# Nanobody mutations against Sjogrens syndrome scleroderma autoantigen 1

The target was Sjogrens syndrome scleroderma autoantigen 1 from Candidatus Methanomethylicaceae.

Target sequence: MSTRDSQVKRMADLLREGATMLSQACPECKTPLFRLSSGEVICPGCNKRVVFAKPSETERVAAQAVVASGLEDVIVAKISEVQSSLQMTRDLSEIERHVGVLSSLFDLLEKVRGAKR

Starting nanobody, numbered sequentially along the chain: QVQLVESGGGLVQTGGSLRLSCAASGRTSDVDVEGWFRQAPGKEREFVSSIDWRAGILFYANSVKGRFTISRDNAKNTVYLQMNSLKAEDTAVYYCAARSAERPGMDNPKVWPYWGQGTQVTVSS

Modelled complex:
Amino acid sequence: MSTRDSQVKRMADLLREGATMLSQACPECKTPLFRLSSGEVICPGCNKRVVFAKPSETERVAAQAVVASGLEDVIVAKISEVQSSLQMTRDLSEIERHVGVLSSLFDLLEKVRGAKR
Amino acid sequence: QVQLVESGGGLVQTGGSLRLSCAASGRTSDVDVEGWFRQAPGKEREFVSSIDWRAGILFYANSVKGRFTISRDNAKNTVYLQMNSLKAEDTAVYYCAARSAERPGMDNPKVWPYWGQGTQVTVSS
Repeated sequence: MSTRDSQVKRMADLLREGATMLSQACPECKTPLFRLSSGEVICPGCNKRVVFAKPSETERVAAQAVVASGLEDVIVAKISEVQSSLQMTRDLSEIERHVGVLSSLFDLLEKVRGAKR
Repeated sequence: QVQLVESGGGLVQTGGSLRLSCAASGRTSDVDVEGWFRQAPGKEREFVSSIDWRAGILFYANSVKGRFTISRDNAKNTVYLQMNSLKAEDTAVYYCAARSAERPGMDNPKVWPYWGQGTQVTVSS
């Protein structure tokens, strides 16, 4: 059986079920990550539950990682800018690229809001 | 060379909790991914959880469905596995393992060059 066909079908099923494709790819298999309607993130290529680690425990994500109140506002503003650009875009490949950027920005916004909870 | 030392195994009743620790020492600059496998008697060693701390991503096997949490204390070079709501099927020898990110294939024990000695977890019903 083709691994590509199986993964494409799995991703299509996830989208039909209301999952959101994230712009971040799995570092193991390079398949796009998906956020389920429940809020859980999965990698359909690895068939694993995925959690984005908070950077507070690593030196690679030093003190620049969180400016929580200001960062939320910046992310919302960038979402608005990309939405406006998407309205002007007619090329299908550019539309897909803009959708990918929006997905990344929403994912980051969820992380910032999740850290407040 | 990387050395991994596990601790925290033991006997616990169903529904109980246990925290495993894996302290790493040696040339840990070659390590990007740390994780846990387990092996029940008569079964193959299976993936439980990992942390890719270069990418900032944690992975969990579906069988542990929100019951296990992996975390890392970078100052101590120590990875933890918090195991809650333990079930009889969680009984196994638990192994800490480590690898670089350039060797993907997290389900395959053969891509993990560094292993601890294993620690027994027994969940009595």

All structures and effects on binding were computed, and none has been tested by experiment.

## CDR2 and CDR3 around target Pro27 and Glu28

The first mutant carried F59M in CDR2, where Phe59 had rested against target Cys26, Pro27, Glu28, Lys48 and Val50. Engagement was predicted to be severely impaired relative to the starting design, which remained the current lead. No reliable binding mode emerged, suggesting that a flexible chain could not replace a broad, rigid ring on this patch.

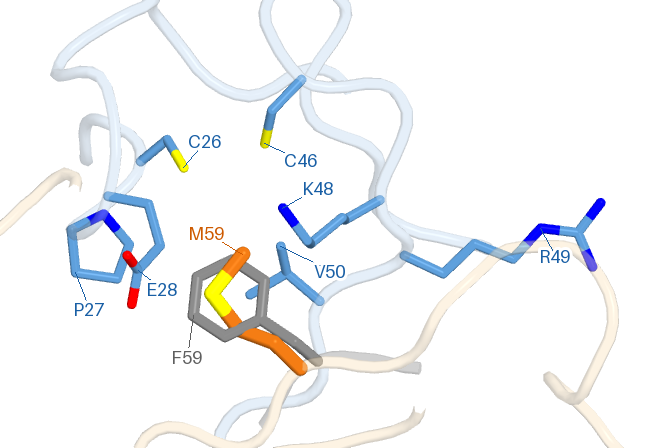
F59M near target Cys26, Pro27, Glu28, Lys48 and Val50, with the old side chain gray, the new one orange and target residues blue. These views use one predicted model apiece and draw its polar contacts as dashes; the text goes by what most predictions agree on, which may be fewer bonds.

G56P and R99K were made together. Gly56 in CDR2 had shared a backbone hydrogen bond with target Ala53, and Arg99 in CDR3 a salt bridge with target Glu28. The models indicated a probable loss in affinity, and the pair was dropped. The mutant could not be placed with confidence. Proline lacks an amide hydrogen and lysine offers fewer hydrogen-bond donors than arginine, so either could have been responsible.

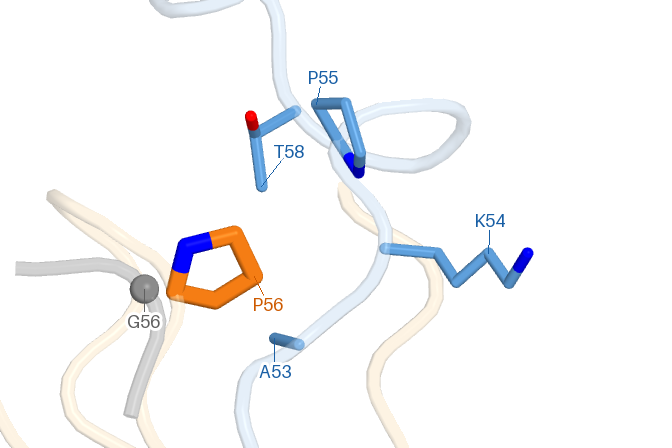
G56P, laid onto the earlier pose, near target Ala53, Lys54, Pro55 and Thr58.

R54L altered a CDR2 residue with no stable target contact, while M106I shortened a CDR3 side chain lying against target Glu28, Cys46 and Lys48. The combination was predicted to be detrimental to binding and was not kept. Without a dependable model of the complex, the loss could not be traced to either mutation.

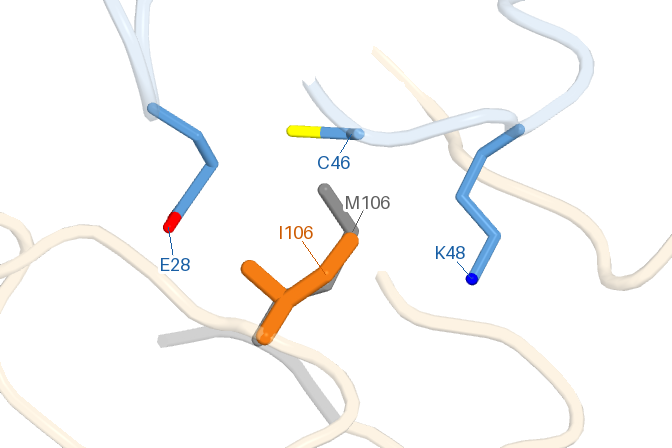
M106I near target Glu28, Cys46 and Lys48.

## CDR2 along the target's strand and helix

W53L replaced a CDR2 tryptophan that had no consistent partner on the target. Engagement was expected to be enhanced, and this mutant became the current lead. Leu53 settled against target Thr58, in a short helix. The smaller nonpolar side chain probably fitted a surface that the bulky indole could not use.

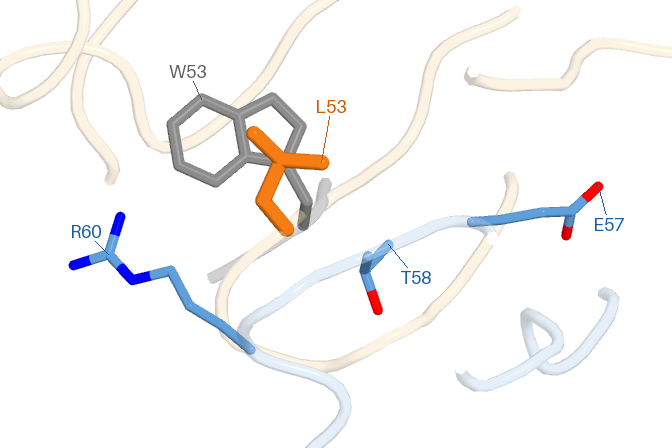
W53L near target Glu57, Thr58 and Arg60.

I57M changed a CDR2 residue touching target Pro27 and Phe52. A gain in affinity was predicted, and the mutation joined W53L in the current lead. Met57 kept these contacts and extended to target Leu33 and Val50, although binder Phe59 lost touch with target Glu28. The longer, unbranched chain apparently filled this hydrophobic patch more completely.

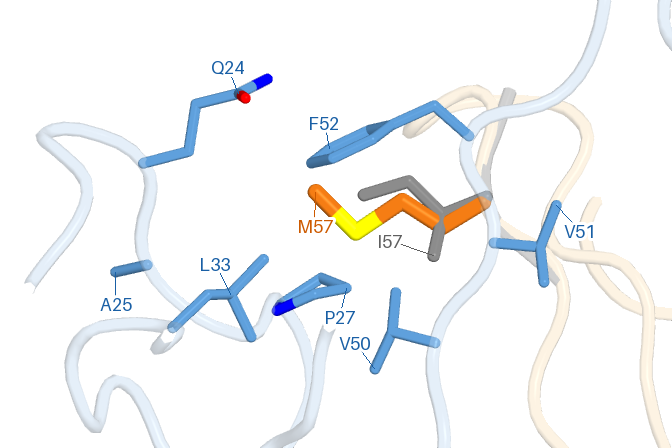
I57M, with the old binder laid onto the new pose, near target Pro27, Leu33, Val50 and Phe52.

L53P replaced the leucine, which in the current lead lay against target Thr58 and Arg60. The mutation was computed to be detrimental and was discarded. Pro53 only grazed target Lys54, and the binder shifted. Binder Val31 and Asp32 lost their backbone hydrogen bond and salt bridge to target Arg60, and binder Asn74 its hydrogen bond to the target Ser56 backbone. Proline probably lacked the necessary reach and may have distorted the loop.

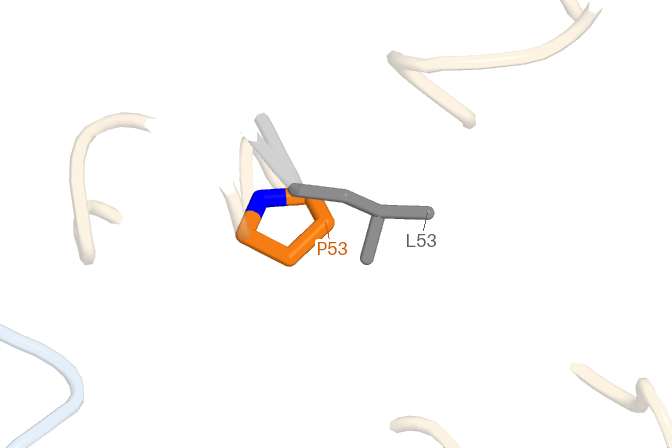
L53P, with the old binder laid onto the new pose and no target residue close enough to be drawn.

I51L and L58S both fell in CDR2. Ile51 had touched target Glu57 and Thr58, while Leu58 covered target Val51 and Ala53 and paired its backbone with that of Val51. Engagement was predicted to be impaired, and neither was retained. Ser58 kept only the backbone bond, and Leu51 had no lasting contact. In the shifted pose, binder Met57 reached target Gln24, but the Arg60 bonds and the contact of binder Leu53 with target Thr58 disappeared. Reduced nonpolar coverage at either position was a plausible cause.

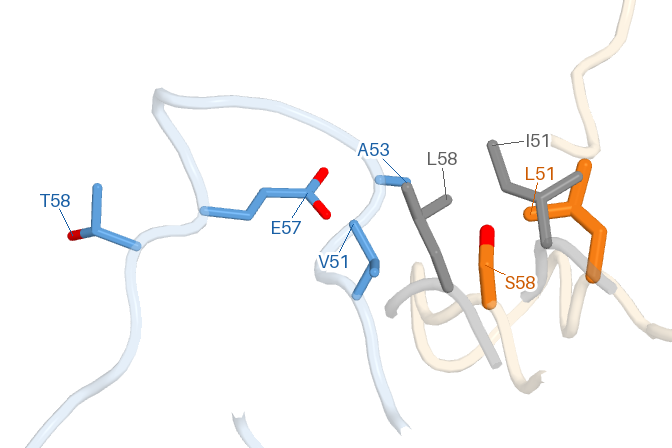
L58S and I51L near target Val51, Ala53, Glu57 and Thr58.

## CDR1 and CDR3 near target Arg60 and Glu28

E102R reversed the charge of a CDR3 residue that made no regular contact with the target. The models pointed to a loss in affinity, leaving the current lead unchanged. Arg102 found no partner either, and binder Val31 and Asp32 lost their bonds to target Arg60. Local contacts did not explain the result.

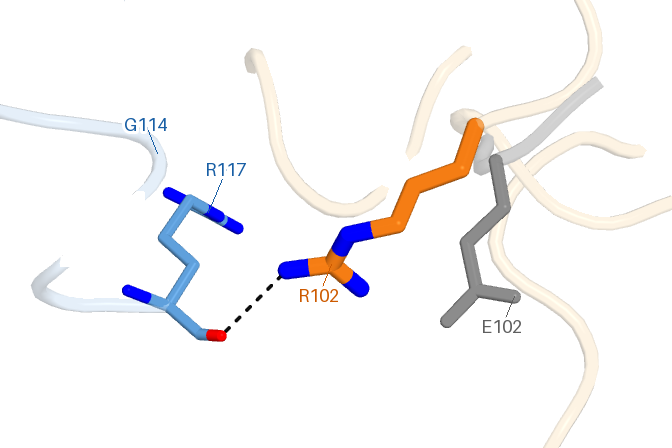
E102R, with the old binder laid onto the new pose, near target Gly114 and Arg117.

D30G removed a CDR1 side chain with no persistent target contact. It was predicted to be roughly neutral for binding and was not adopted. Gly30 also stayed clear of the target. The Arg60 bonds vanished again, as did a hydrogen bond from binder Asn74 to the target Glu59 backbone, suggesting that these peripheral links were not decisive by themselves.

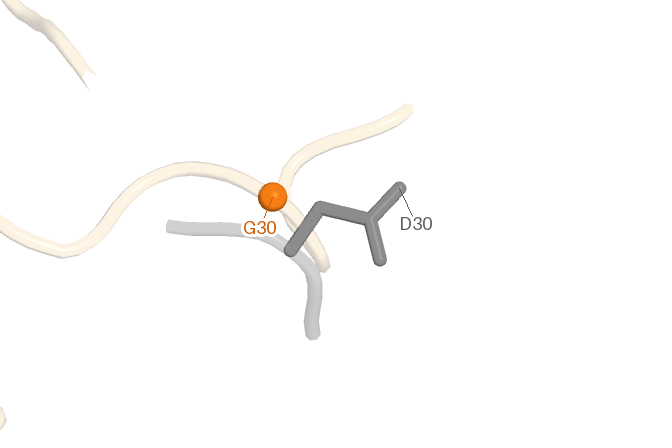
D30G, with no target residue close enough to be drawn.

V31I was combined with M106I. The Val31 backbone had bonded to target Arg60, while Met106 made a backbone hydrogen bond to target Glu28 and lay against Glu28, Cys46 and Lys48. Engagement was expected to be about preserved, and the current lead stood. Ile31 had no steady contact, whereas Ile106 gave up only Lys48. Isoleucine thus seemed tolerable at position 106, casting some suspicion on R54L in the earlier pairing.

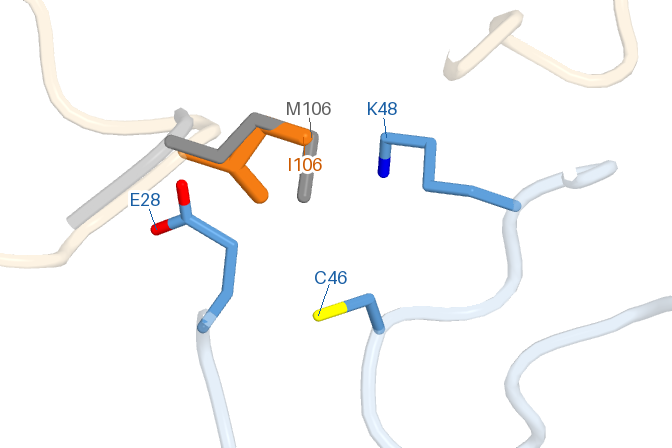
M106I near target Glu28, Cys46 and Lys48.

M106I was next paired with E34Y, at a CDR1 position without a stable target contact. A gain in affinity was predicted, and both mutations entered the current lead. Tyr34 made no steady contact, and Ile106 kept only its packing and backbone bond with target Glu28. In the framework, Arg72 gained a hydrogen bond to the target Glu57 backbone, while Asn74 moved its bond from the backbone to the side chain of target Glu59 and touched target Val61. Tyr34 may have helped indirectly by supporting the loops, but neither mutation was tested alone.

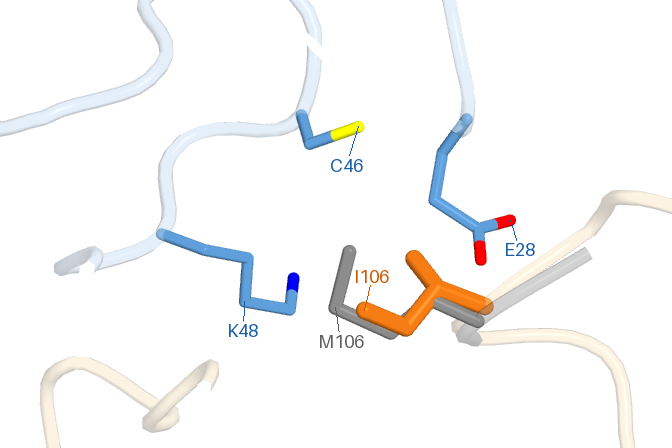
M106I, from the mutant also carrying E34Y, near target Glu28, Cys46 and Lys48.

## CDR1 and CDR2 between target Arg60 and Pro27

D32R and L53P replaced the binder's salt-bridge partner for target Arg60 and the leucine resting on target Thr58. The pair was predicted to be strongly detrimental and was rejected. No credible pose was obtained. Proline had already been unfavorable alone, and a positive charge facing Arg60 may have added repulsion.

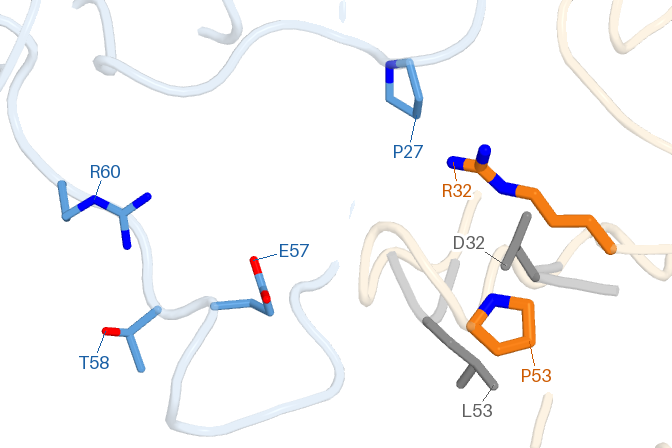
L53P and D32R near target Pro27, Glu57, Thr58 and Arg60.

D32E lengthened the acid paired with target Arg60, and F59L replaced the ring covering target Cys26, Pro27 and Val50. Engagement was expected to be severely impaired, so the current lead was kept. The complex could not be modeled reliably. Since D32E conserved the charge and F59M had fared similarly, loss of the ring was the likelier cause, though it was not isolated here.

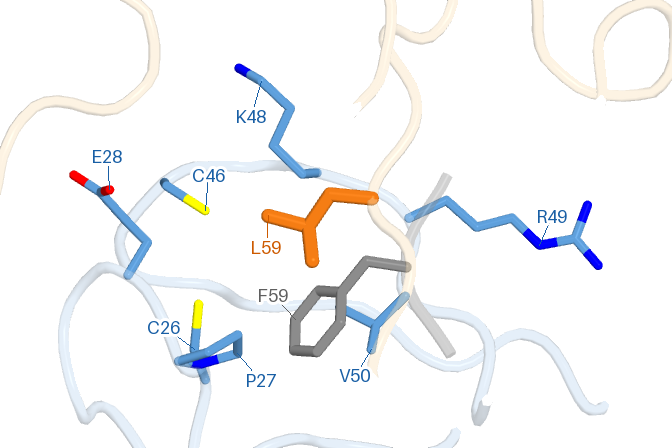
F59L near target Cys26, Pro27, Glu28, Lys48 and Val50.

D52M removed a CDR2 negative charge that sat close to the like charge of target Glu28. The calculations indicated a loss in affinity, and the mutation was set aside. Met52 touched target Pro27, and binder Ile106 regained target Cys46 and Lys48, but the Arg60 bonds and the contact of binder Ile51 with target Glu57 were lost. Asp52 may have shaped the loop in a way that outweighed any repulsion.

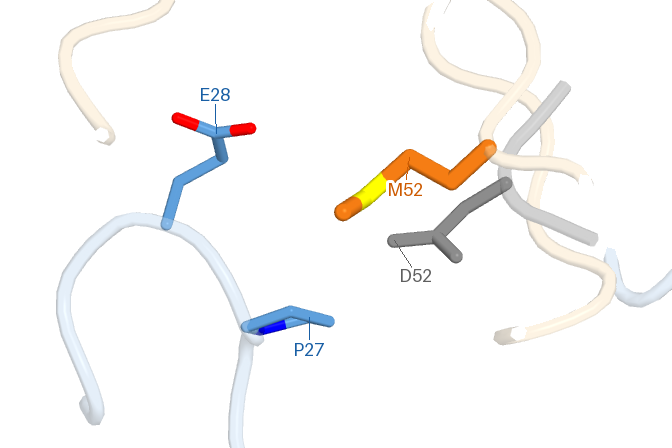
D52M near target Pro27 and Glu28.

A55P and F59Y changed CDR2 residues that both touched target Pro27, with Phe59 also covering Cys26 and Val50. The combination was computed to be strongly detrimental and was not carried forward. No trustworthy pose resulted. The tyrosine hydroxyl may have suited the nonpolar patch poorly, or proline may have strained the turn; the effects could not be separated.

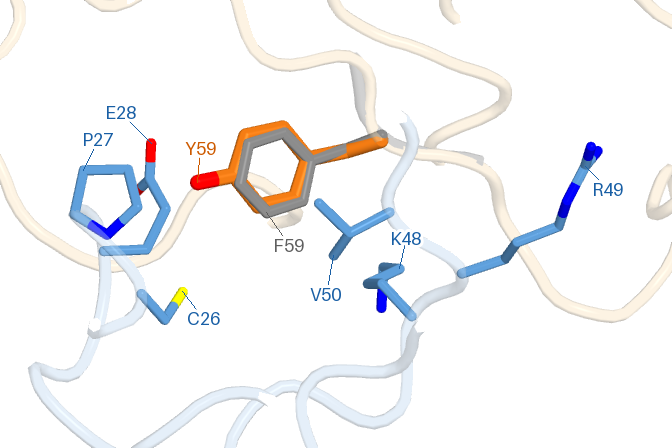
F59Y, laid onto the earlier pose, near target Cys26, Pro27, Glu28, Lys48 and Val50.

## CDR3 at target Lys48 and Glu28, with CDR2 at Thr58

D107Y replaced the CDR3 aspartate that formed a salt bridge with target Lys48. Engagement was predicted to be greatly impaired, and the aspartate was retained. The mutant had no well-defined binding mode, probably because a neutral side chain could not supply the charge pairing.

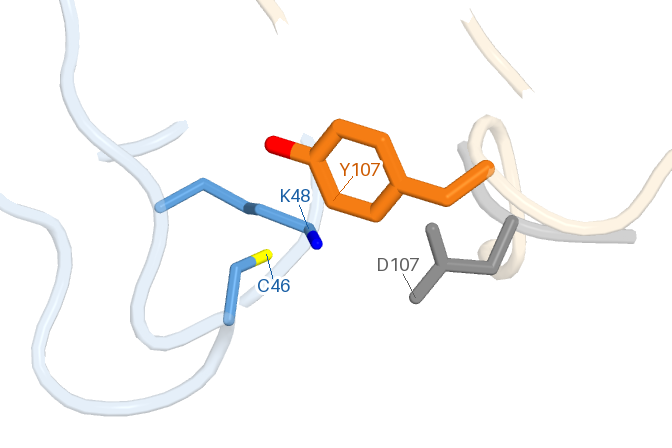
D107Y near target Cys46 and Lys48.

L53M and P104T changed the binder residues resting on target Thr58 and Glu28, respectively. The models suggested no real difference in affinity, and the current lead stayed. Met53 touched target Thr58 and Arg60, Thr104 still lay against target Glu28, and the backbone of binder Thr28 gained a hydrogen bond to target Arg60. Both replacements apparently preserved the packing that mattered.

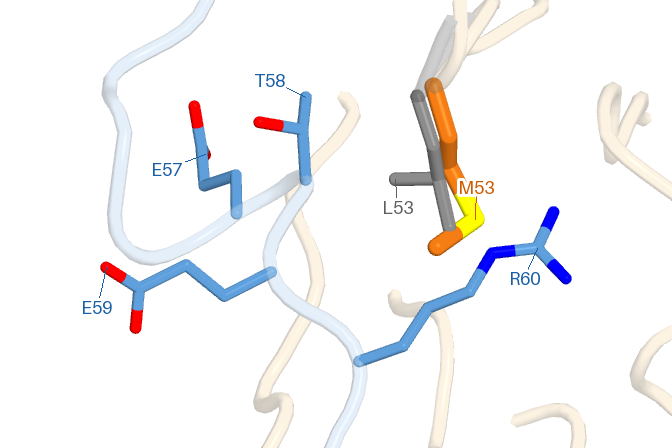
L53M near target Glu57, Thr58, Glu59 and Arg60.

D107S put a small polar residue in place of the aspartate paired with target Lys48. It was predicted to be strongly detrimental to binding and was discarded. Again, no convincing pose was found. With small and large neutral residues faring alike, the missing negative charge was a likelier explanation than size.

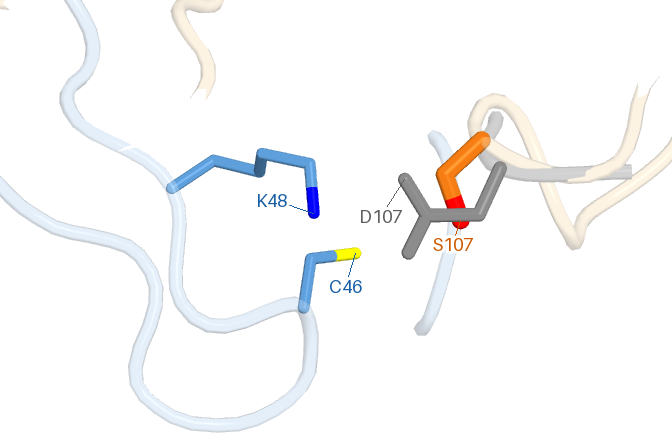
D107S, laid onto the earlier pose, near target Cys46 and Lys48.

## Requirements of the interface

The best design carried E34Y, W53L, I57M and M106I. It was predicted to bind far better than the starting nanobody, although its modeled interface was only moderately certain.

Final sequence: QVQLVESGGGLVQTGGSLRLSCAASGRTSDVDVYGWFRQAPGKEREFVSSIDLRAGMLFYANSVKGRFTISRDNAKNTVYLQMNSLKAEDTAVYYCAARSAERPGIDNPKVWPYWGQGTQVTVSS

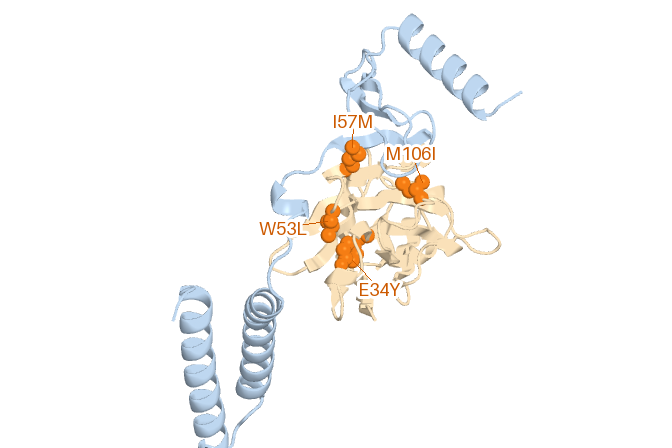
The final complex, with the target pale blue, the binder pale orange and side chains that differ from the start as orange spheres.

The predictions favored a binder that laid Gly56, Leu58 and Tyr60 along the target's Arg49–Ala53 segment through backbone hydrogen bonds and covered the neighboring nonpolar surface. The preferred side chains were phenylalanine at binder position 59, over target Cys26, Pro27 and Val50, and methionine at 57, reaching target Leu33 and Phe52. Position 53 suited leucine, and apparently methionine, against target Thr58.

Among charged contacts, the clearest preference was for aspartate at binder position 107, opposite target Lys48. Arg99 remained paired with target Glu28, though its role was never isolated, while the bonds from CDR1 to target Arg60 appeared less critical. Tyr34 and Ile106 were favored as a pair, accompanied by added framework contacts with target Glu57, Glu59 and Val61.

The models argued against replacing Phe59, neutralizing Asp107, or placing proline at position 53; prolines at 55 and 56 and serine at 58 were also suspect, though tried only in pairs. They likewise favored keeping binder Asp52 and Glu102, even though neither made an obviously helpful contact with the target.